Engineer: A lone tyrosine stands out in the mostly helical site on our target, a SigE family RNA polymerase sigma factor.

The target sequence is: MARRDPVAFTEFVAARSGALHRTAYLILGDHAMAQDLVQEALTKTYVAWPRLREVANAEAYTRRVIATTAISWARRRSWHERPTEEIPERQVPTESDAVATRSWLWQELQRLPARQRAAVVLRYYDDLTEAQTAAAMGCAVGTVKSQVSTGLKRLREQLGDDVDLFSPAATVPNDSNSNDKVVSR

The starting minibinder is: MDPEEIFEQVEKALKEIIEEAKKEGDEQLIKDMEEGQKEIKEIRELYRKEGFSEEFKKRLNEYIAKMSQFLHTGSSLIWALVVLLKVLRYIANQ

The two are predicted to dock like this:
Amino acid sequence: MARRDPVAFTEFVAARSGALHRTAYLILGDHAMAQDLVQEALTKTYVAWPRLREVANAEAYTRRVIATTAISWARRRSWHERPTEEIPERQVPTESDAVATRSWLWQELQRLPARQRAAVVLRYYDDLTEAQTAAAMGCAVGTVKSQVSTGLKRLREQLGDDVDLFSPAATVPNDSNSNDKVVSR
Amino acid sequence: MDPEEIFEQVEKALKEIIEEAKKEGDEQLIKDMEEGQKEIKEIRELYRKEGFSEEFKKRLNEYIAKMSQFLHTGSSLIWALVVLLKVLRYIANQ
């Protein structure tokens, strides 16, 4: 990347921004915060670009910035603001059953502690390995294993064993083509 | 990174956004992005004349706000455009 021009960075952003936004949104629970975080993380990646040798290194670096920052922001928001309204209110839906289910799963995901939520999101919505998740979170693999195990247990206790926790229901952005230069809504 | 390289990438992104908008027949987006092309060229000339003057920073901030209105479209090219503009602002404030 240090040996590549700014064209390579533009292509990287085009290819990755949708998935990165989905990750940030699932961890933060707020579209505006997720947009700001991804923009900030991509800006940091650009500044670091001369030191990042390959696209894979740039993606890993950006994911680490997003994950560690999202955890920090989610913990600070919870700690300083003490949520009564940070989690969207559960509403009796006038919408389809599928929309209501996504809202409920999303709400329970937001109730997880920030590290547990990040570990679950990275492992099962982003399909990272345990080692990749540990790298993104800046922690040991054993920490990832315990955070995921505890997080999934809590989700199943609230939602039941029959609910598909990993359907593509929890996010607004849909990146149907991971190598596509266009981010779908 | 050299600000001129960033300007070049912003202008390329706008050109690509316009080309995609033409394929989709989105006439309002074409008009908005063509206006954006004129504005960024004026801002680029201001940079060449004054560097990172207060007037440059003011116009850049206004341009970022205007272009950020299009982030909701979900276009990856618009996301890249706004990131490049925010990097330019970061450099200008150093």
């Amino acid at each position: 990347m240090a040996r590549r021009d700014p064209v390579a960075f533009t292509e990287f952003v085009a290819a990755r921004s949708g998935a990165l936004h989905r990750t940030a949104y699932l961890i933060l629970g707020d579209h505006a915060m997720a947009q700001d975080l991804v923009q900030e993380a991509l800006t940091k990646t650009y500044v670091a670009w001369p030191r990042l040798r390959e696209v894979a290194n740039a993606e890993a670096y950006t994911r680490r910035v997003i994950a560690t920052t999202a955890i920090s922001w989610a913990r600070r928001r919870s700690w300083h603001e003490r949520p009564t309204e940070e989690i969207p209110e559960r509403q009796v839906p006038t919408e389809s059953d599928a929309v209501a289910t996504r809202s409920w799963l999303w709400q329970e995901l937001q109730r997880l502690p920030a590290r547990q939520r990040a570990a679950v999101v990275l492992r099962y919505y982003d399909d990272l390995t345990e080692a990749q998740t540990a790298a993104a979170m800046g922690c040991a693999v054993g920490t990832v294993k315990s955070q995921v195990s505890t997080g999934l247990k809590r989700l199943r206790e609230q939602l039941g064993d029959d609910v598909d926790l990993f359907s593509p229901a929890a996010t607004v952005p849909n990146d149907s083509n991971s190598n596509d230069k266009v981010v779908s809504r | 990174m050299d600000p001129e390289e960033i300007f070049e990438q912003v202008e390329k992104a706008l050109k690509e956004i316009i080309e995609e908008a033409k394929k989709e027949g989105d006439e309002q987006l074409i008009k908005d992005m063509e206006e954006g092309q004129k504005e960024i060229k004026e801002i680029r000339e201001l940079y060449r004349k004054e560097g990172f003057s207060e007037e440059f920073k003011k116009r850049l901030n206004e341009y970022i706000a205007k272009m950020s209105q299009f982030l909701h479209t979900g276009s990856s090219l618009i996301w890249a455009l706004v990131v490049l503009l925010k990097v330019l602002r970061y450099i200008a404030n150093q």

How do the two meet?

Analyst: Every structure and outcome here is computed, and none is measured. The binder's fourth helix supplies most of the interface, from Trp79 against the target's Ser17, His21, Gln35, Val38 and Gln39 to Val87 against Thr43 and that tyrosine, Tyr46. The binder's N-terminus, first helix and third helix add the rest.

Engineer: Does swapping glutamate 5 to proline, in the binder's first helix, reduce its hold on the target?

Analyst: No, the predicted hold becomes firmer, and this variant becomes the baseline. Glu5 has no steady target contact, while Pro5 grazes the target's Pro6. Binder Gln9 gains a hydrogen bond to target Thr10, though binder Met1 leaves Tyr46. Proline is often tolerated in a helix's first turn and may steady this one.

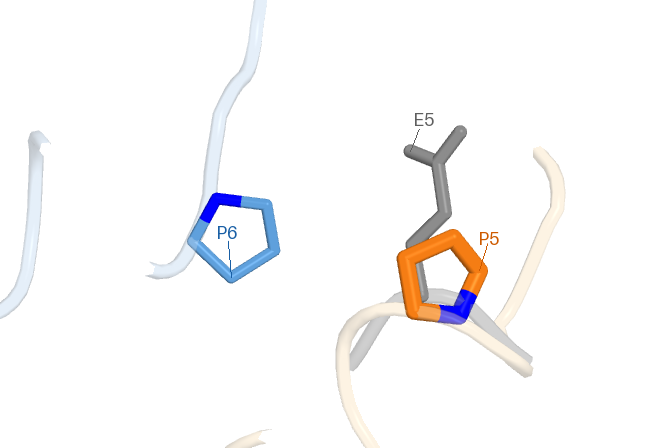
Glutamate 5 to proline beside target Pro6, with the old side chain gray, the new one orange and the target's residues blue. The close-ups each come from a single predicted structure, whose polar contacts are dashed; the text follows the consensus of the predictions, so the two can differ.

Engineer: Does proline 5 to serine represent an improvement in binding?

Analyst: No, a large predicted regression, so proline stays. The baseline brushes target Pro6 here, but the serine variant cannot be placed on the target with confidence. Proline's rigidity may matter, since so light a contact hardly explains the drop.

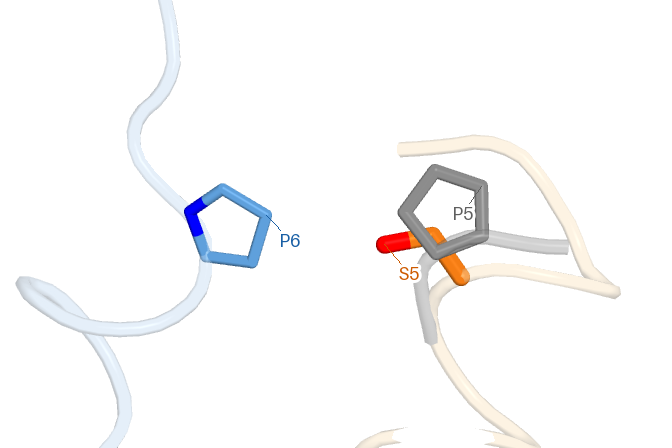
Proline 5 to serine, with target Pro6.

Engineer: So if I swap leucine 71 to glutamine in the third helix, does binding go down?

Analyst: Yes, predicted binding drops sharply, and the baseline stands. Leu71 rests against the target's Gln35 and Gln39, whereas the variant has no reliable docked arrangement. Those neighbors have polar tips, but their methylene groups may suit a nonpolar partner.

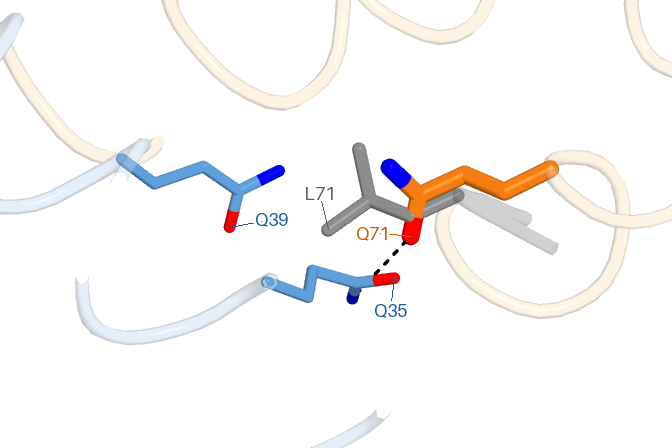
Leucine 71 to glutamine, with target Gln35 and Gln39.

Engineer: Glutamine 9 to leucine, in the first helix: good idea or bad idea for binding?

Analyst: Bad idea; modelled binding falls a long way, so Gln9 stays. It lies against the target's Pro6, Val7 and Thr10 and hydrogen-bonds to that threonine. With leucine, the binder's placement becomes uncertain. A leucine side chain cannot make that bond, which may be part of the cost.

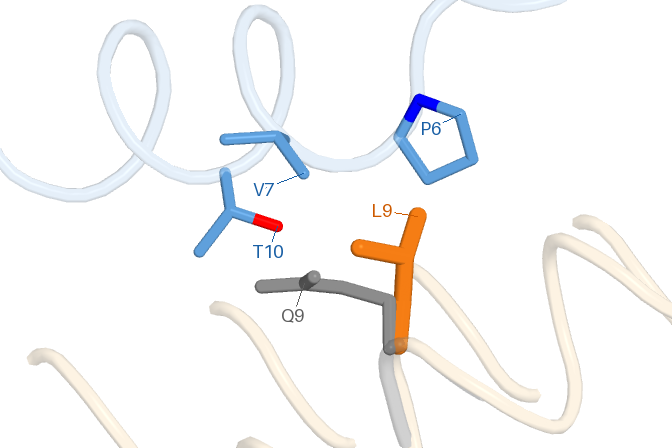
Glutamine 9 to leucine, laid onto the baseline's pose, with target Pro6, Val7 and Thr10.

Engineer: Does serine 76 to glycine, in the fourth helix, loosen the binder's hold?

Analyst: No, the computed hold becomes much firmer, and Gly76 joins Pro5 in the baseline. Ser76 sits against target Ala14, while glycine only skims Ala14 and Ser17. Binder Val83 also loses its contact with target Gln39. Removing the side chain may let the helices settle together more comfortably, though the contacts alone don't account for the gain.

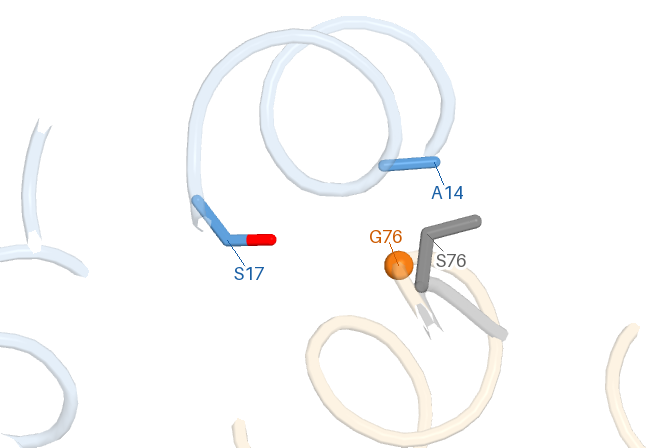
Serine 76 to glycine, with target Ala14 and Ser17.

Engineer: Is leucine 84 to proline, further along that helix, an improvement?

Analyst: No, a severe regression is predicted, and the baseline is unchanged. Leu84 makes only glancing contact with target Thr10, yet the variant finds no dependable position. Proline removes leucine's nonpolar bulk and interrupts backbone hydrogen bonding in mid-helix, and either could hurt.

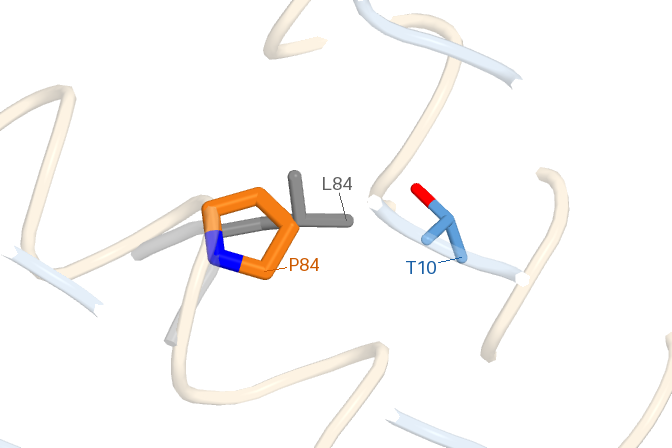
Leucine 84 to proline, laid onto the baseline's pose, with target Thr10.

Engineer: If I introduce valine 87 to isoleucine, also in the fourth helix, does binding go down?

Analyst: Yes, on this baseline it is predicted to drop steeply, so valine stays. Val87 nestles against the target's Thr43 and Tyr46, while the isoleucine variant has no trustworthy placement. Isoleucine adds just a methylene group, and the contacts don't explain so large an effect.

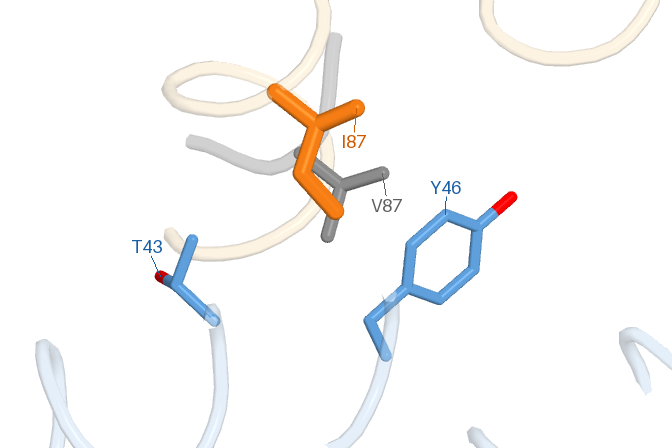
Valine 87 to isoleucine, with target Thr43 and Tyr46.

Engineer: Leucine 84 to alanine: good idea or bad idea?

Analyst: Bad idea; expected binding falls heavily, and Leu84 is kept. Its faint touch on target Thr10 gives way to an uncertain complex. Alanine favors helices, so backbone disruption cannot readily explain both swaps here. Leucine's bulk probably supports the binder's fold or the seating of this helix.

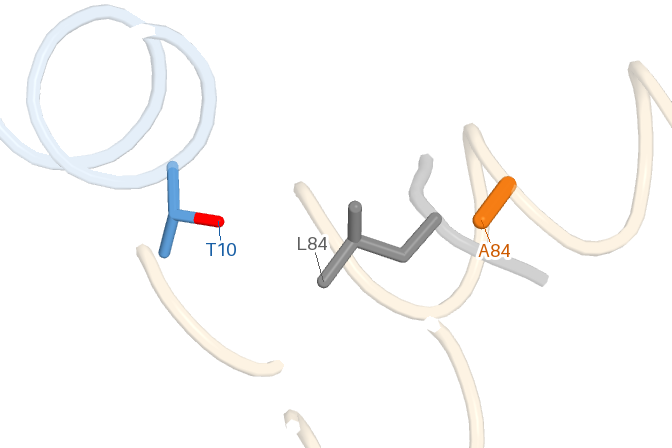
Leucine 84 to alanine, with target Thr10.

Engineer: Does leucine 71 to phenylalanine reduce how well the binder holds on?

Analyst: Yes, the predicted hold is reduced, and leucine remains. Phenylalanine meets the same target residues, Gln35 and Gln39, but binder Gln9 loses its hydrogen bond to target Thr10. The larger ring may nudge the binder enough to disturb another part of the interface.

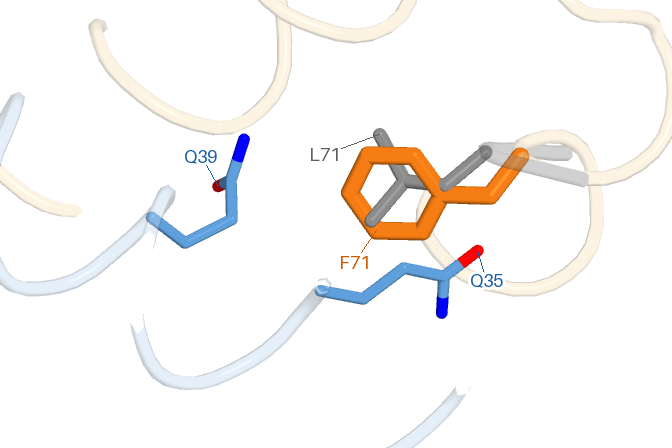
Leucine 71 to phenylalanine, with target Gln35 and Gln39.

Engineer: Does alanine 80 to valine, in the fourth helix, improve binding?

Analyst: No, it is a large computed regression, so Ala80 stays. Its methyl group fits against the target's Thr10 and Val13, and with valine no convincing bound arrangement emerges. The likely reason is that a branched side chain crowds a spot where the helices approach closely.

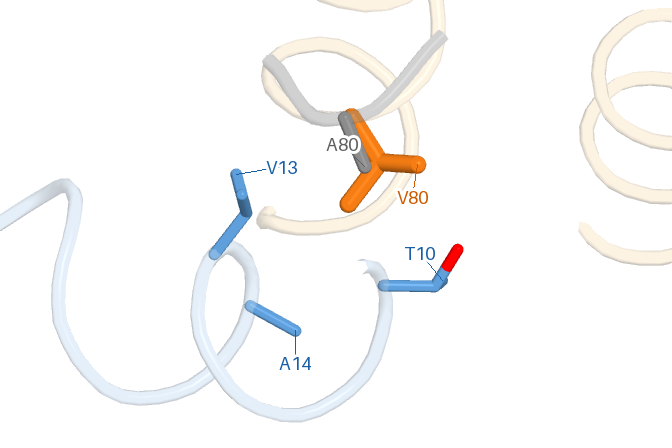
Alanine 80 to valine, with target Thr10, Val13 and Ala14.

Engineer: So if I introduce leucine 71 to glutamine now that the baseline carries Gly76, does binding go down?

Analyst: Yes, predicted binding again drops sharply, and leucine is retained. In this trial Gln71 keeps leucine's contacts with target Gln35 and Gln39 and adds a hydrogen bond to Gln35. However, binder Gln9 leaves target Val7, and the backbone hydrogen bond between binder Trp79 and target Gln39 disappears. The new bond apparently cannot repay those losses or the cost of taking an amide out of water.

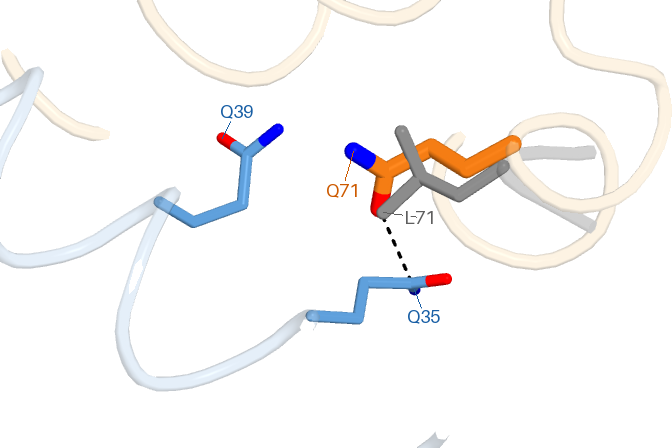
Leucine 71 to glutamine, beside target Gln35 and Gln39.

Engineer: Isoleucine 64 to histidine, in the third helix: good idea or bad idea?

Analyst: Good idea; predicted affinity rises, and His64 enters the baseline. Isoleucine has no lasting target contact, whereas histidine hydrogen-bonds to target Gln39. The binder's Met1, Ala80 and Val83 gain contacts with the target's Tyr46, Ala14 and Val13, respectively. In exchange, Gln39 loses its packing with binder Leu71 and Trp79, and its backbone hydrogen bond with Trp79. Histidine's ring nitrogens suit an amide partner, and the new bond may help reseat the interface.

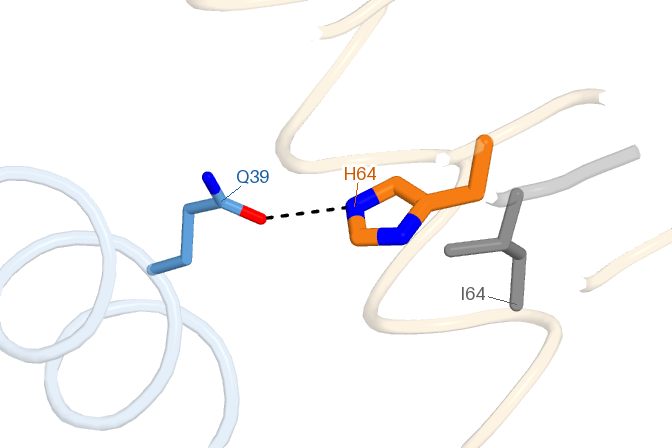
Isoleucine 64 to histidine, with target Gln39.

Engineer: Does valine 87 to arginine weaken the hold on the target?

Analyst: Yes, the modelled hold is greatly reduced, and the baseline stands. Val87 now touches the target's Phe9, Thr43 and Tyr46, and arginine trades Phe9 for Val47. Binder Met1 loses target Arg4 and Tyr46, and binder Gln9 loses Val7. Gains elsewhere, including a hydrogen bond from Gln9 to Tyr46, don't compensate. A long, charged side chain seems ill suited to this largely nonpolar patch.

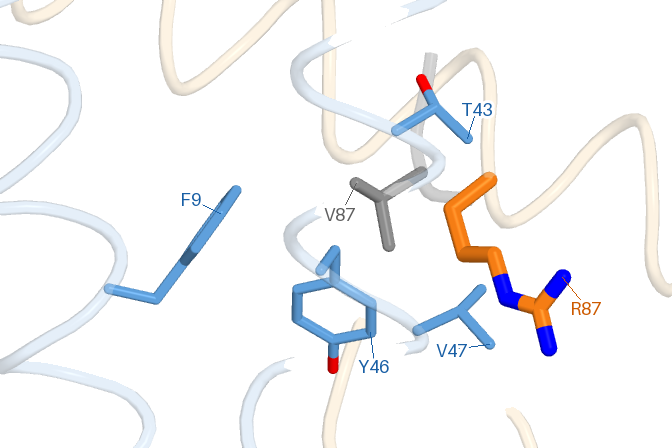
Valine 87 to arginine, with target Phe9, Thr43, Tyr46 and Val47.

Engineer: Does tryptophan 79 to histidine, in the fourth helix, represent an improvement?

Analyst: No, a major predicted regression, so Trp79 stays. Histidine keeps the target's Ser17 and Val38 and forms hydrogen bonds with Gln39, including through the backbone, but gives up His21 and Gln35. Binder Met1 also loses target Arg4 and Tyr46, amid other shifts. Tryptophan's broad ring system appears to span the site in a way that added polar bonds cannot replace.

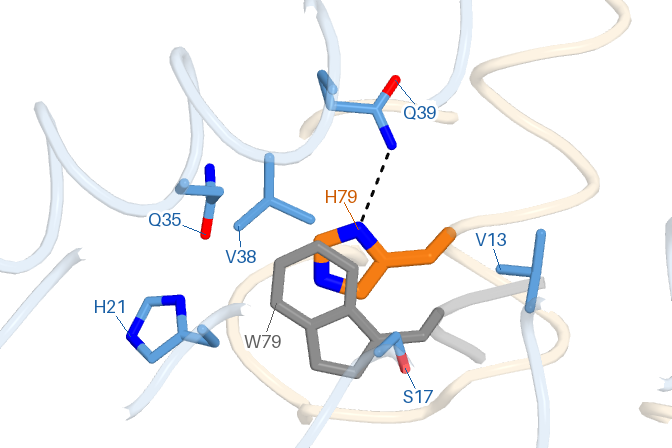
Tryptophan 79 to histidine, with target Val13, Ser17, His21, Gln35, Val38 and Gln39.

Engineer: If I introduce valine 87 to isoleucine with His64 in place, does binding go down?

Analyst: No, predicted binding holds about steady, and the baseline keeps valine. Isoleucine meets the same target residues, Phe9, Thr43 and Tyr46, although binder Leu84 loses its contact with Phe9. This swap is very costly without His64, so tolerance here may depend on how the rest of the binder is seated.

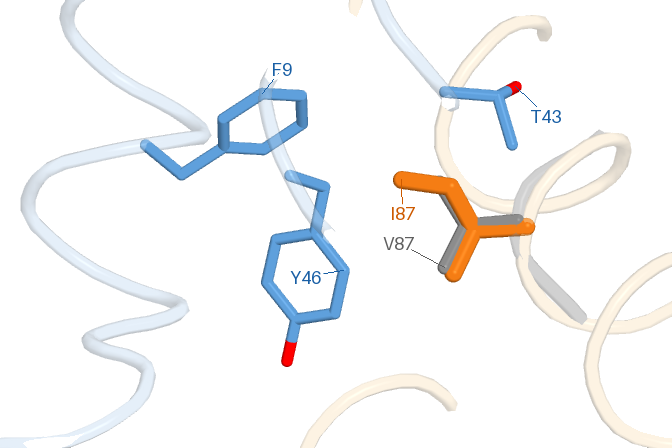
Valine 87 to isoleucine, with target Phe9, Thr43 and Tyr46.

Engineer: Alanine 65 to serine, in the third helix: good idea or bad idea?

Analyst: Neither, really. Computed binding is about the same, and Ala65 remains. Neither residue makes steady contact with the target, so the added hydroxyl presumably has little to offer or disturb at the interface.

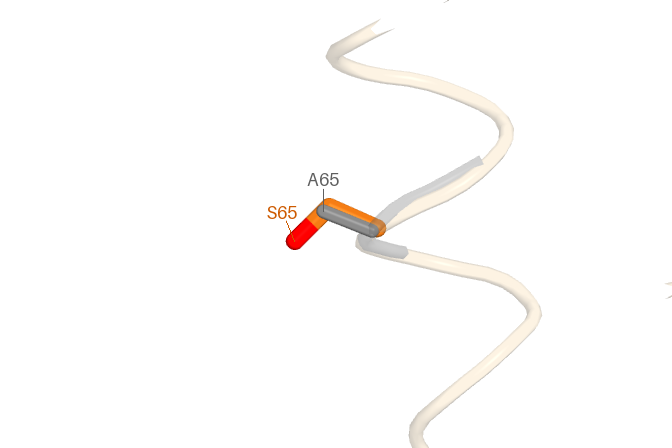
Alanine 65 to serine, with no target residue near enough to be drawn.

Engineer: Does valine 87 to methionine reduce the binder's hold?

Analyst: Yes, the predicted hold is much weaker, so valine stays. Methionine keeps target Tyr46 and reaches Val47 but abandons Phe9 and Thr43. The binder also loses Met1's contact with target Arg4, Ala80's with Ala14, and Gln9's hydrogen bond to Thr10. Being nonpolar seems insufficient here: the position probably prefers a compact side chain branched near the backbone.

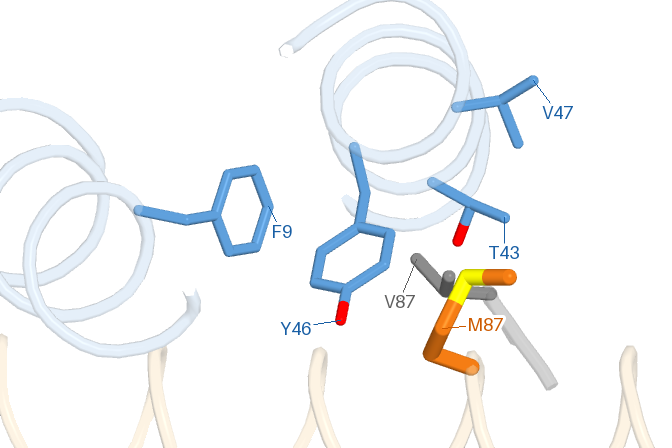
Valine 87 to methionine, with target Phe9, Thr43, Tyr46 and Val47.

Engineer: Is lysine 86 to asparagine, in the fourth helix, an improvement?

Analyst: No; predicted binding is neither clearly better nor worse, and Lys86 is kept. Lysine leans on target Gln39, while asparagine instead hydrogen-bonds to target Glu40 and Thr43. The two arrangements may be worth about the same, especially as the new bonds compete with water.

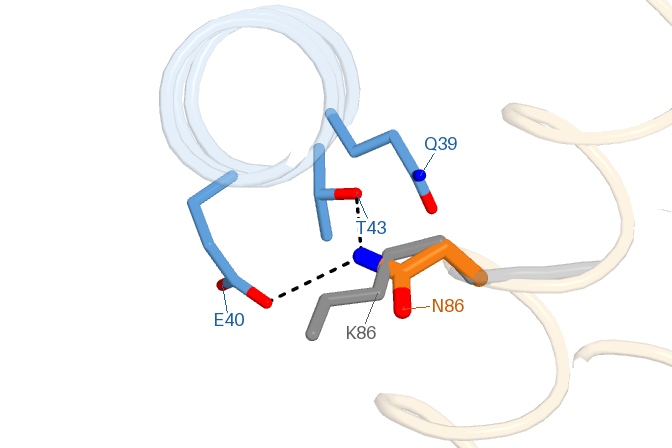
Lysine 86 to asparagine, with target Gln39, Glu40 and Thr43.

Engineer: Which design ranks best overall?

Analyst: The one combining glutamate 5 to proline, serine 76 to glycine and isoleucine 64 to histidine. Its predicted binding is far better than the start's, and its interface is modelled with confidence.

Its sequence is: MDPEPIFEQVEKALKEIIEEAKKEGDEQLIKDMEEGQKEIKEIRELYRKEGFSEEFKKRLNEYHAKMSQFLHTGSGLIWALVVLLKVLRYIANQ

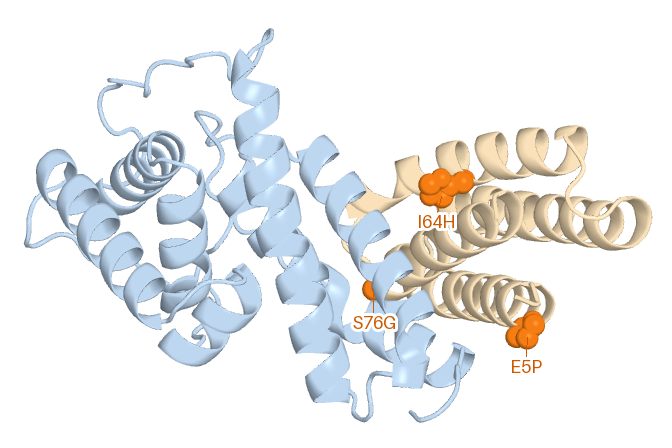
The whole final complex, with the target pale blue, the binder pale orange and the side chains that differ from the start as orange spheres.

Engineer: What does this target want from a binder?

Analyst: The predictions favor a closely fitted, mostly nonpolar face on the binder's fourth helix. That means a broad tryptophan at 79 across the target's Ser17, His21, Gln35 and Val38, and very small residues, Gly76 and Ala80, near target Ala14. It also means leucine at 84 beside target Phe9, and valine at 87 against Phe9, Thr43 and Tyr46, with isoleucine tolerated there only alongside His64. The binder's Val82, Val83 and Tyr90 complete that face, though no trial varies them.

Around it, the predictions favor proline at binder position 5, leucine at 71 against target Gln35, and well-placed polar partners: Gln9 for target Thr10 and His64 for target Gln39. Serine at 65 and asparagine at 86 make little difference. The binder changes they disfavor are serine at 5, leucine at 9, glutamine or phenylalanine at 71, a smaller ring at 79, more bulk at 80, proline or alanine at 84, and long side chains at 87.